The binder, a nanobody, covers a mostly helical surface of a HEAT repeat-containing protein from Lentzea, where alanines and leucines lie among aromatic and charged side chains. All structures and outcomes described here are computed, and none rests on a binding measurement.

The target sequence, possibly one domain of the protein, is: MHRTEDRIALLRQALRSPDVWQVSAALAYVAEKLEPEHRAALVPDLVELCASPLWASDAREVLERI

The starting binder, and first lead, is: DVQLVESGGGLVQPGGSLRLSCAASGFTGIPSFMGWFRQAPGKEREFIGAITWLGGTTYYAVSEKGRFTISRDNSKNTLYLQMNSLRPEDTAVYYCAAQEVFTDEDGDFSSRDYWGQGTLVTVSS

Co-folded model of the target and the binder:
């Protein structure tokens, strides 16, 4: 049994990962699977990714869907 | 079921070009990542590059040095790898891979990887 806070923590950890597979998975999950009412918790992490040349486009896309 | 089928491999002379295709079907979730890997005899599998589904951003391993281009055709759900200026050291089995994300039965953020069977590229004179 997992609480929403635990899932948010796992997503945050993945968004900060050096592994491109983990970052990409977390972004897609936030955009398409995470309940809309919980997406706001990840806004600070998404904003940080907007500074990444690698992830900026994806992070902006996710933020637009919030 | 998700299936990834690579094609386009074969024998090519040094300096030549090949275009590999990866036909994807059977997705029930959202593909987070589609990419190309290769494995030369006796070596570890090597990341070549990928394209994100969400933002369409392409990533390349620094080692390929601009000779390879990844693209996709959204109407056919097909990933491509254009390889130019091929060298004998590019000889390998090339794999297409995709990642799907989901909420598992315990309610956790999770992901699943899918791999094709591979297509052999041989670069030799």
């Amino acid at each position: 049994m997992h609480r929403t806070e635990d899932r948010i923590a796992l997503l945050r950890q993945a968004l900060r990962s050096p592994d491109v597979w983990q970052v990409s998975a977390a972004l897609a999950y936030v955009a398409e699977k995470l309940e809309p009412e919980h997406r706001a918790a990840l806004v600070p992490d998404l904003v940080e990714l907007c500074a990444s040349p690698l992830w900026a486009s994806d992070a902006r896309e996710v933020l637009e869907r919030i | 079921d998700v299936q990834l089928v690579e094609s386009g491999g074969g024998l090519v002379q040094p300096g030549g070009s090949l275009r590999l295709s990866c036909a994807a079907s059977g997705f029930t979730g959202i593909p987070s990542f589609m990419g190309w890997f290769r494995q030369a005899p006796g070596k570890e599998r090597e990341f070549i590059g990928a394209i994100t589904w969400l933002g369409g951003t392409t990533y390349y391993a620094v080692s390929e040095k601009g000779r390879f281009t990844i693209s996709r055709d959204n109407s056919k759900n097909t990933l491509y790898l254009q390889m130019n200026s091929l060298r004998p050291e590019d000889t390998a089995v090339y794999y297409c891979a995709a990642q799907e994300v989901f909420t598992d039965e315990d309610g956790d953020f999770s992901s699943r990887d899918y791999w094709g069977q591979g297509t052999l590229v041989t670069v030799s004179s």

Numbering is sequential along each chain and follows no antibody scheme. Substituted residues always belong to the binder, and the residues they contact belong to the target.

## Candidate 1: D106S

D106, in CDR3, has no stable contact with the target. Its replacement by serine is predicted to be neutral. S106 gains a backbone hydrogen bond to target R3, apparently of little value, and the starting design remains the lead.

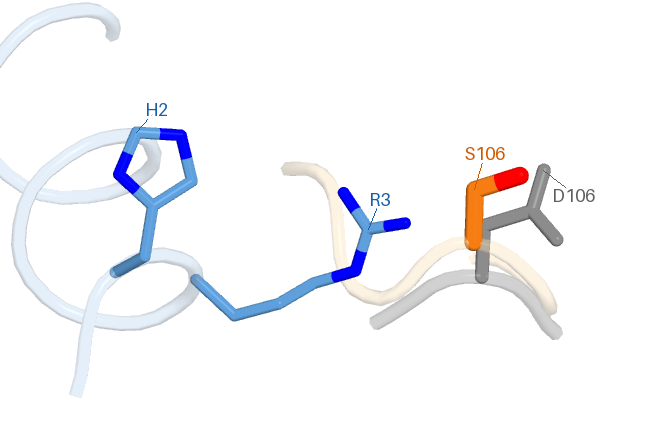
D106S beside target H2 and R3, with the old side chain gray, the new one orange and target residues blue. Dashes in these pictures mark polar contacts in a single prediction; the text counts only contacts that most of the models share.

## Candidate 2: F33L and D113I

F33 in CDR1 rests against target W21 and S24, while D113 in CDR3 has no regular partner. The pair is predicted to improve binding, and this candidate becomes the current lead. L33 keeps the same contacts, and I113 reaches W21. Added nonpolar contact with the tryptophan may explain the gain, although neither substitution is tested alone.

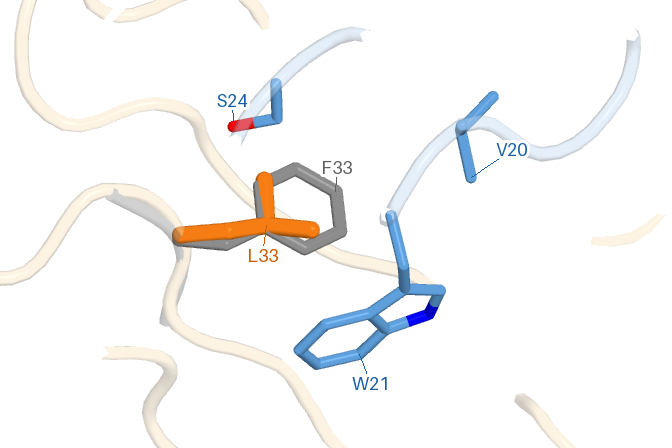
F33L with target V20, W21 and S24.

## Candidate 3: T52R and F109M

T52 in CDR2 touches target W55 and hydrogen-bonds to D58. F109 in CDR3 nestles among L10, L11, A14, A25, A26 and Y29. The calculation disfavors the combination. R52 forms a salt bridge with D58, but binder G55 loses its backbone bond to that aspartate, and M109 misses L10 and A14. Either loss could outweigh the new charge pair.

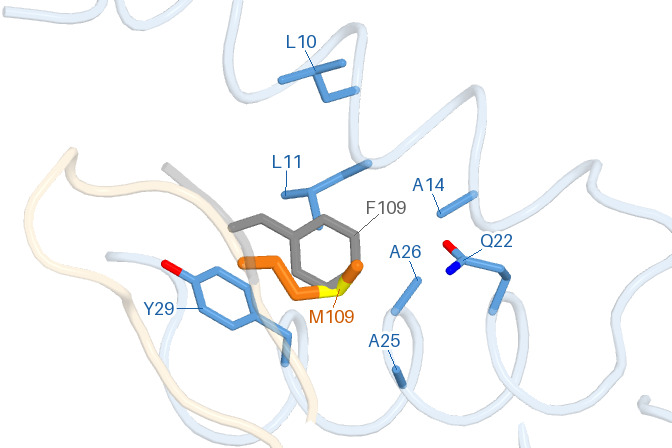
F109M among target L10, L11, A14, A25, A26 and Y29.

## Candidate 4: T103L

T103 in CDR3 lies against target Y29 and hydrogen-bonds to it. Leucine here is predicted to weaken binding greatly. L103 touches Y29 and R7 but has no hydroxyl, suggesting that extra nonpolar contact cannot replace the hydrogen bond.

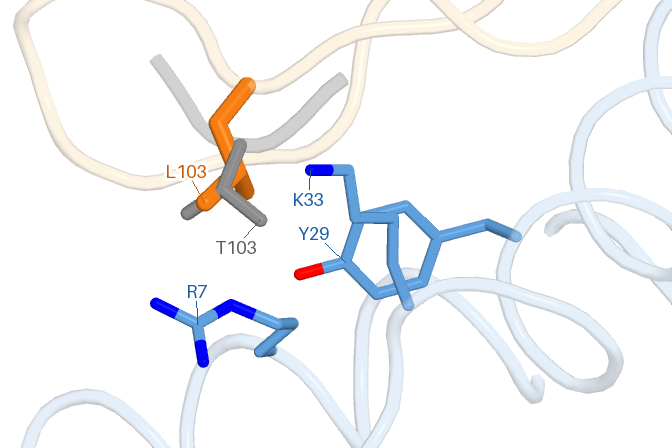
T103L with target R7, Y29 and K33.

## Candidate 5: V101W and T103F

V101 in CDR3 contacts target A25 and Y29, the tyrosine to which T103 bonds. Together the substitutions are predicted to be strongly deleterious. No reliable bound arrangement emerges, plausibly because the large rings crowd the helix and the threonine hydroxyl is gone.

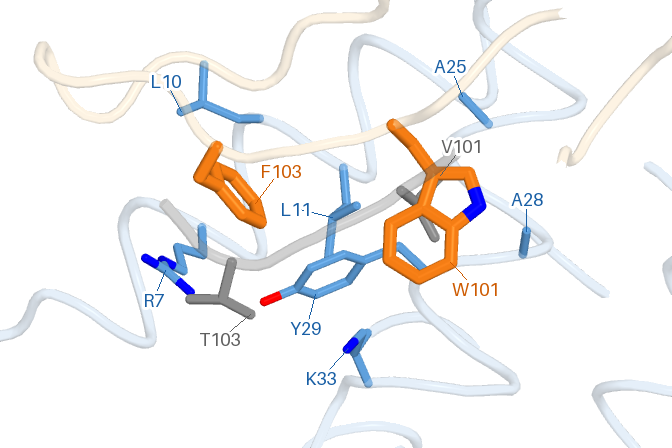
V101W and T103F near target A25, A28 and Y29.

## Candidate 6: L54Y

Binder L54, in CDR2, touches target E61. Tyrosine is predicted to leave binding essentially unchanged and is not retained. Y54 spreads over A28, A31, E32, E61 and R65 and hydrogen-bonds to E32, while binder D106 gains a backbone bond to R3. However, binder I30 loses contact with E32, so gains and losses may cancel.

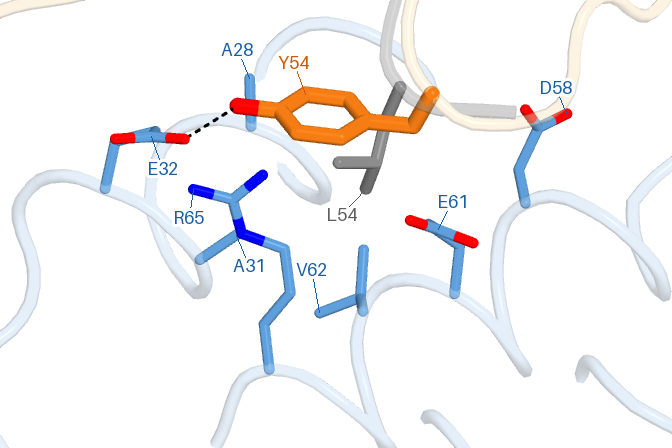
L54Y with target A28, A31, E32, E61 and R65.

## Candidate 7: F109Y

F109 occupies the largely nonpolar patch bordered by target L10, A14 and Y29. Adding a hydroxyl to its ring is predicted to impair binding. Y109 keeps L11, A25 and Y29 but loses L10, A14 and A26. The patch probably accommodates the polar tip poorly, and a new backbone bond from binder D106 to R3 does not appear to compensate.

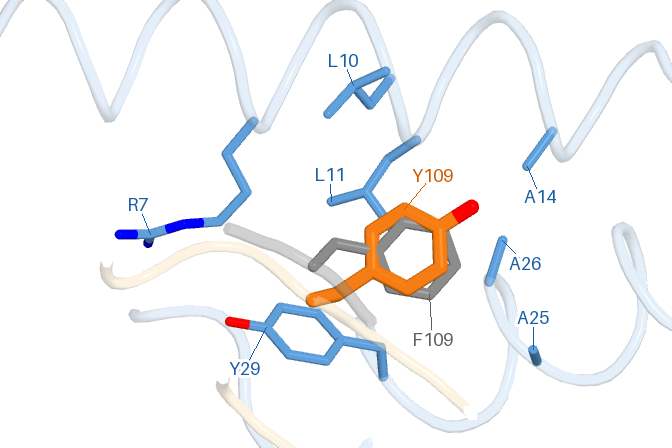
F109Y among target L10, L11, A14, A25, A26 and Y29.

## Candidate 8: T52S, F102V, D106Y and D108E

T52 engages target W55 and D58. In CDR3, F102 grazes Y29, D106 grazes H2, and D108 rests on H2 and L10. This set is disfavored by the calculation. S52 keeps the D58 bond, Y106 and E108 engage H2, and CDR2 gains contacts elsewhere. The cost may lie in what disappears, including the bond from T103 to Y29 and the contacts of F109 with A14 and Q99 with A25.

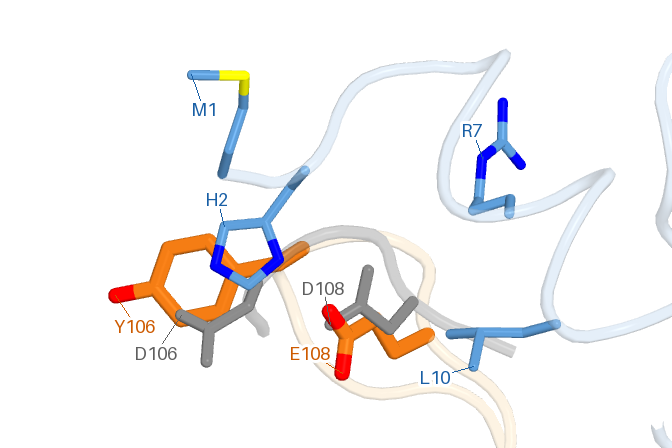
D108E and D106Y with target M1, H2, R7 and L10.

## Candidate 9: S32L, T57W, T58V and T103L

S32 in CDR1 brushes target S24, A25 and A28. In CDR2, T57 rests on target L54 and T58 skims it, while T103 in CDR3 bonds to Y29. Binding is predicted to weaken sharply, and the complex cannot be modelled with confidence. T103L, damaging alone, may suffice to explain this, leaving the other effects unknown.

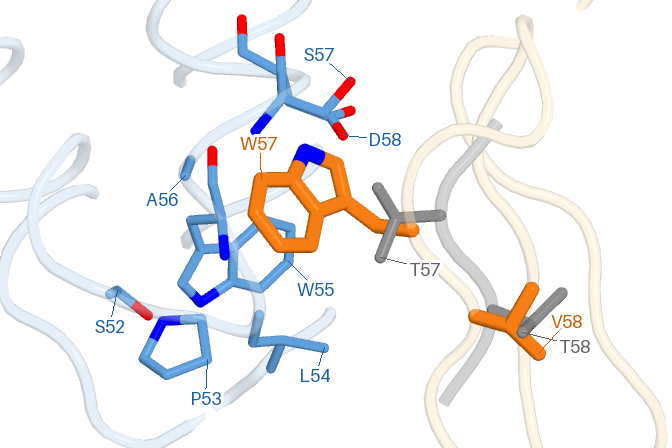
T57W and T58V laid onto the lead's pose, near target L54 and W55.

## Candidate 10: L33F and Y59F

L33 contacts target W21 and S24, and Y59 in CDR2 contacts target V20 and L54. The predicted effect is neutral, so the current lead stands. F33 adds V20, F59 adds W55, and binder Q99 bonds to S24. Tolerance of the restored phenylalanine hints that D113I drives the gain in candidate 2, although Y59F clouds the comparison.

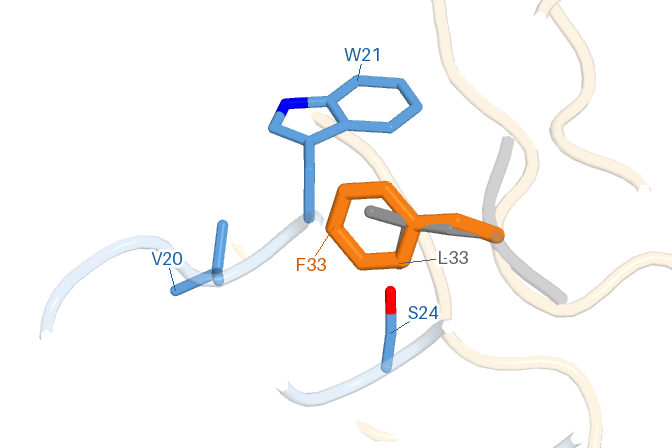
L33F with target V20, W21 and S24.

## Candidate 11: G29A, I30V, T52L and V101L

In CDR1, G29 has no lasting contact and I30 touches target E32. T52 engages W55 and D58, and V101 meets A25 and Y29. The calculation strongly disfavors this candidate and finds no dependable pose. Leucine cannot reproduce the hydrogen bond of T52 and may be too bulky at 101, but these causes cannot be separated.

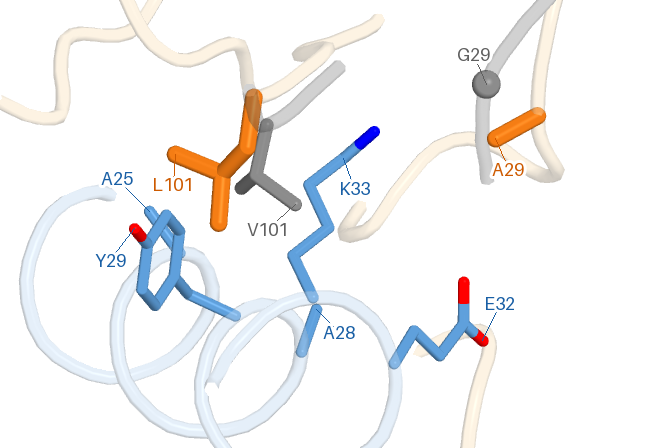
V101L and G29A near target A25, A28, Y29, E32 and K33.

## Candidate 12: Q99E

Q99 in CDR3 lies against target W21 and A25 and hydrogen-bonds to the W21 backbone. Glutamate is predicted to strengthen binding and joins F33L and D113I in the current lead. E99 keeps the packing but loses the backbone bond, so the contacts do not explain the gain.

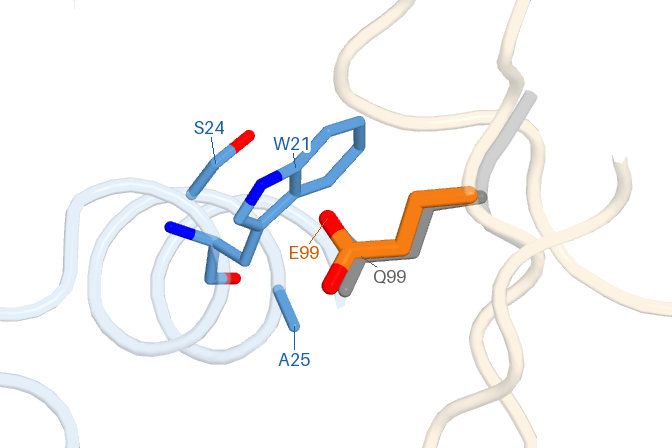
Q99E with target W21, S24 and A25.

## Candidate 13: E99D and G107Y

E99 touches target W21 and A25, and the backbone of G107 in CDR3 bonds to R7. These substitutions are predicted to impair binding severely, leaving the binder's placement uncertain. Aspartate may be too short to preserve the packing, or tyrosine may disturb a loop shape that requires glycine.

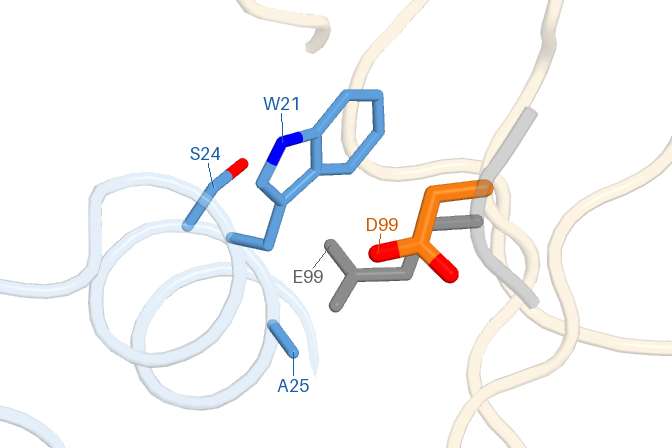
E99D with target W21, S24 and A25.

## Candidate 14: I30V, S32A, G55A and S111Y

I30 contacts target E32 and K33, S32 hydrogen-bonds to S24, and the G55 backbone bonds to D58. S111 in CDR3 only skims Q22 and A25. The set is predicted to be beneficial, and all four substitutions enter the current lead. V30 keeps its partners, while A32 gives up the serine's bonds. A55 retains the backbone bond and adds packing against S57 and D58, and Y111 settles onto Q22 and A25. Fuller packing probably helps, though no substitution can be credited individually.

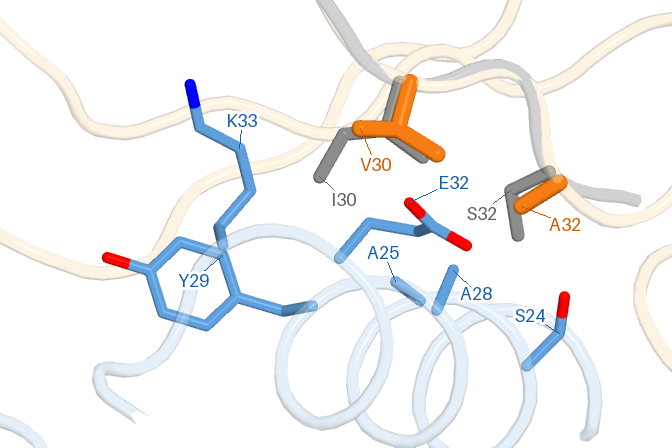
I30V and S32A near target S24, A28, E32 and K33.

## Candidate 15: V101I and Y111Q

V101 rests on target A25 and Y29, and Y111 on Q22 and A25. This pair is strongly disfavored by the calculation. I101 adds contact with A28, while Q111 loses Q22 and bonds to the W21 backbone. Loss of the aromatic surface or crowding at 101 may contribute, but the contacts hardly explain so large an effect.

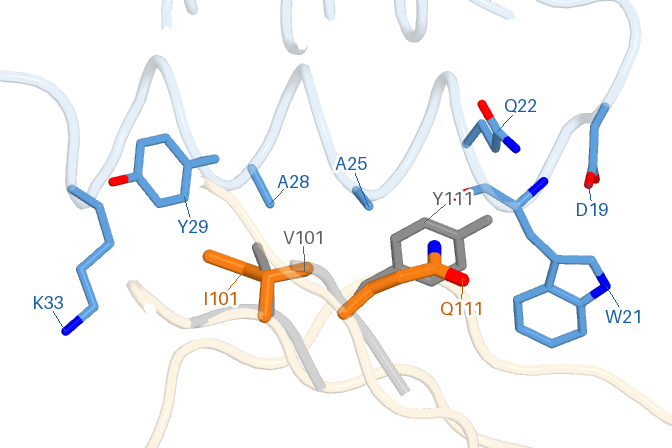
V101I and Y111Q with target W21, Q22, A25, A28 and Y29.

## Candidate 16: E99R, F102M, T103V and F109M

E99 now bonds to target S24 as well as touching W21 and A25. F102 grazes Y29, T103 bonds to it, and F109 fills the nonpolar patch. The combination is predicted to be highly deleterious and yields no trustworthy pose. Charge reversal, the missing hydroxyl and the lost ring at 109 are all plausible causes.

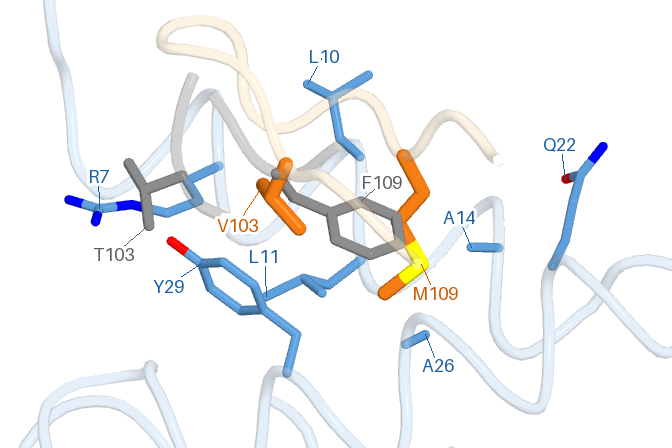
F109M and T103V laid onto the lead's pose, near target L10, L11, A14 and Y29.

## Candidate 17: F102Y

F102 makes only glancing contact with target Y29. Tyrosine is predicted to be neutral and is not adopted. Y102 remains just as peripheral, which probably explains why its hydroxyl matters little.

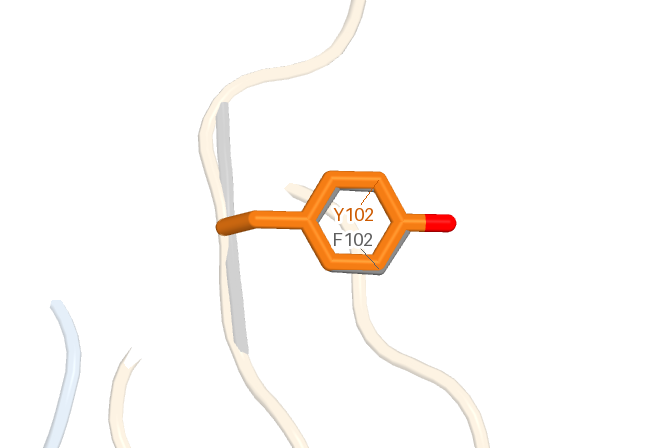
F102Y, with no target residue near enough to draw.

## What the predictions favor

The best design is candidate 14, which carries I30V, S32A, F33L, G55A, Q99E, S111Y and D113I. It is predicted to bind far better than the starting design, with a confidently modelled interface.

Its sequence is: DVQLVESGGGLVQPGGSLRLSCAASGFTGVPALMGWFRQAPGKEREFIGAITWLAGTTYYAVSEKGRFTISRDNSKNTLYLQMNSLRPEDTAVYYCAAEEVFTDEDGDFSYRIYWGQGTLVTVSS

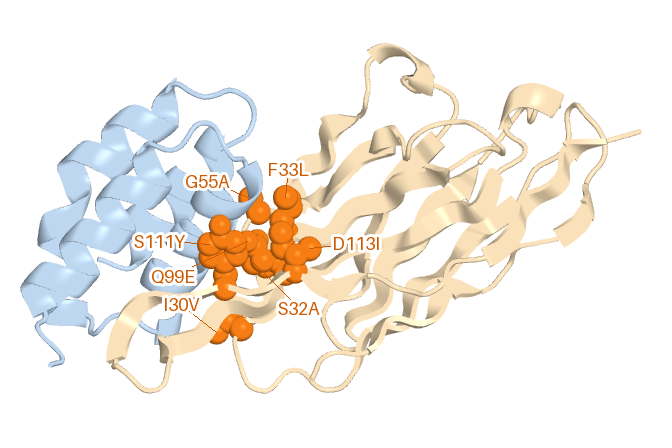
The whole final complex, with the target pale blue, the binder pale orange and side chains that differ from the start as orange spheres.

The predictions favor a binder whose CDR3 fits closely around target A25 and Y29. This means a hydrogen-bonding threonine at 103, phenylalanine in the nonpolar patch at 109 and, on less direct evidence, compact valine at 101 and tyrosine at 111. Target W21 is best served by nonpolar neighbors, including binder L33, F37 and I113, with glutamate preferred to glutamine at 99. In CDR2, the favored design holds target D58 through the T52 hydroxyl and the backbone at 54 and 55.

The calculation disfavors leucine at 103 and tyrosine at 109. Every candidate that enlarges V101 or replaces T52 also fares worse, though always with other substitutions present. Extra contacts from binder positions 54 and 106 bring no predicted benefit by themselves, so preserving the central fit appears to matter more than extending the interface.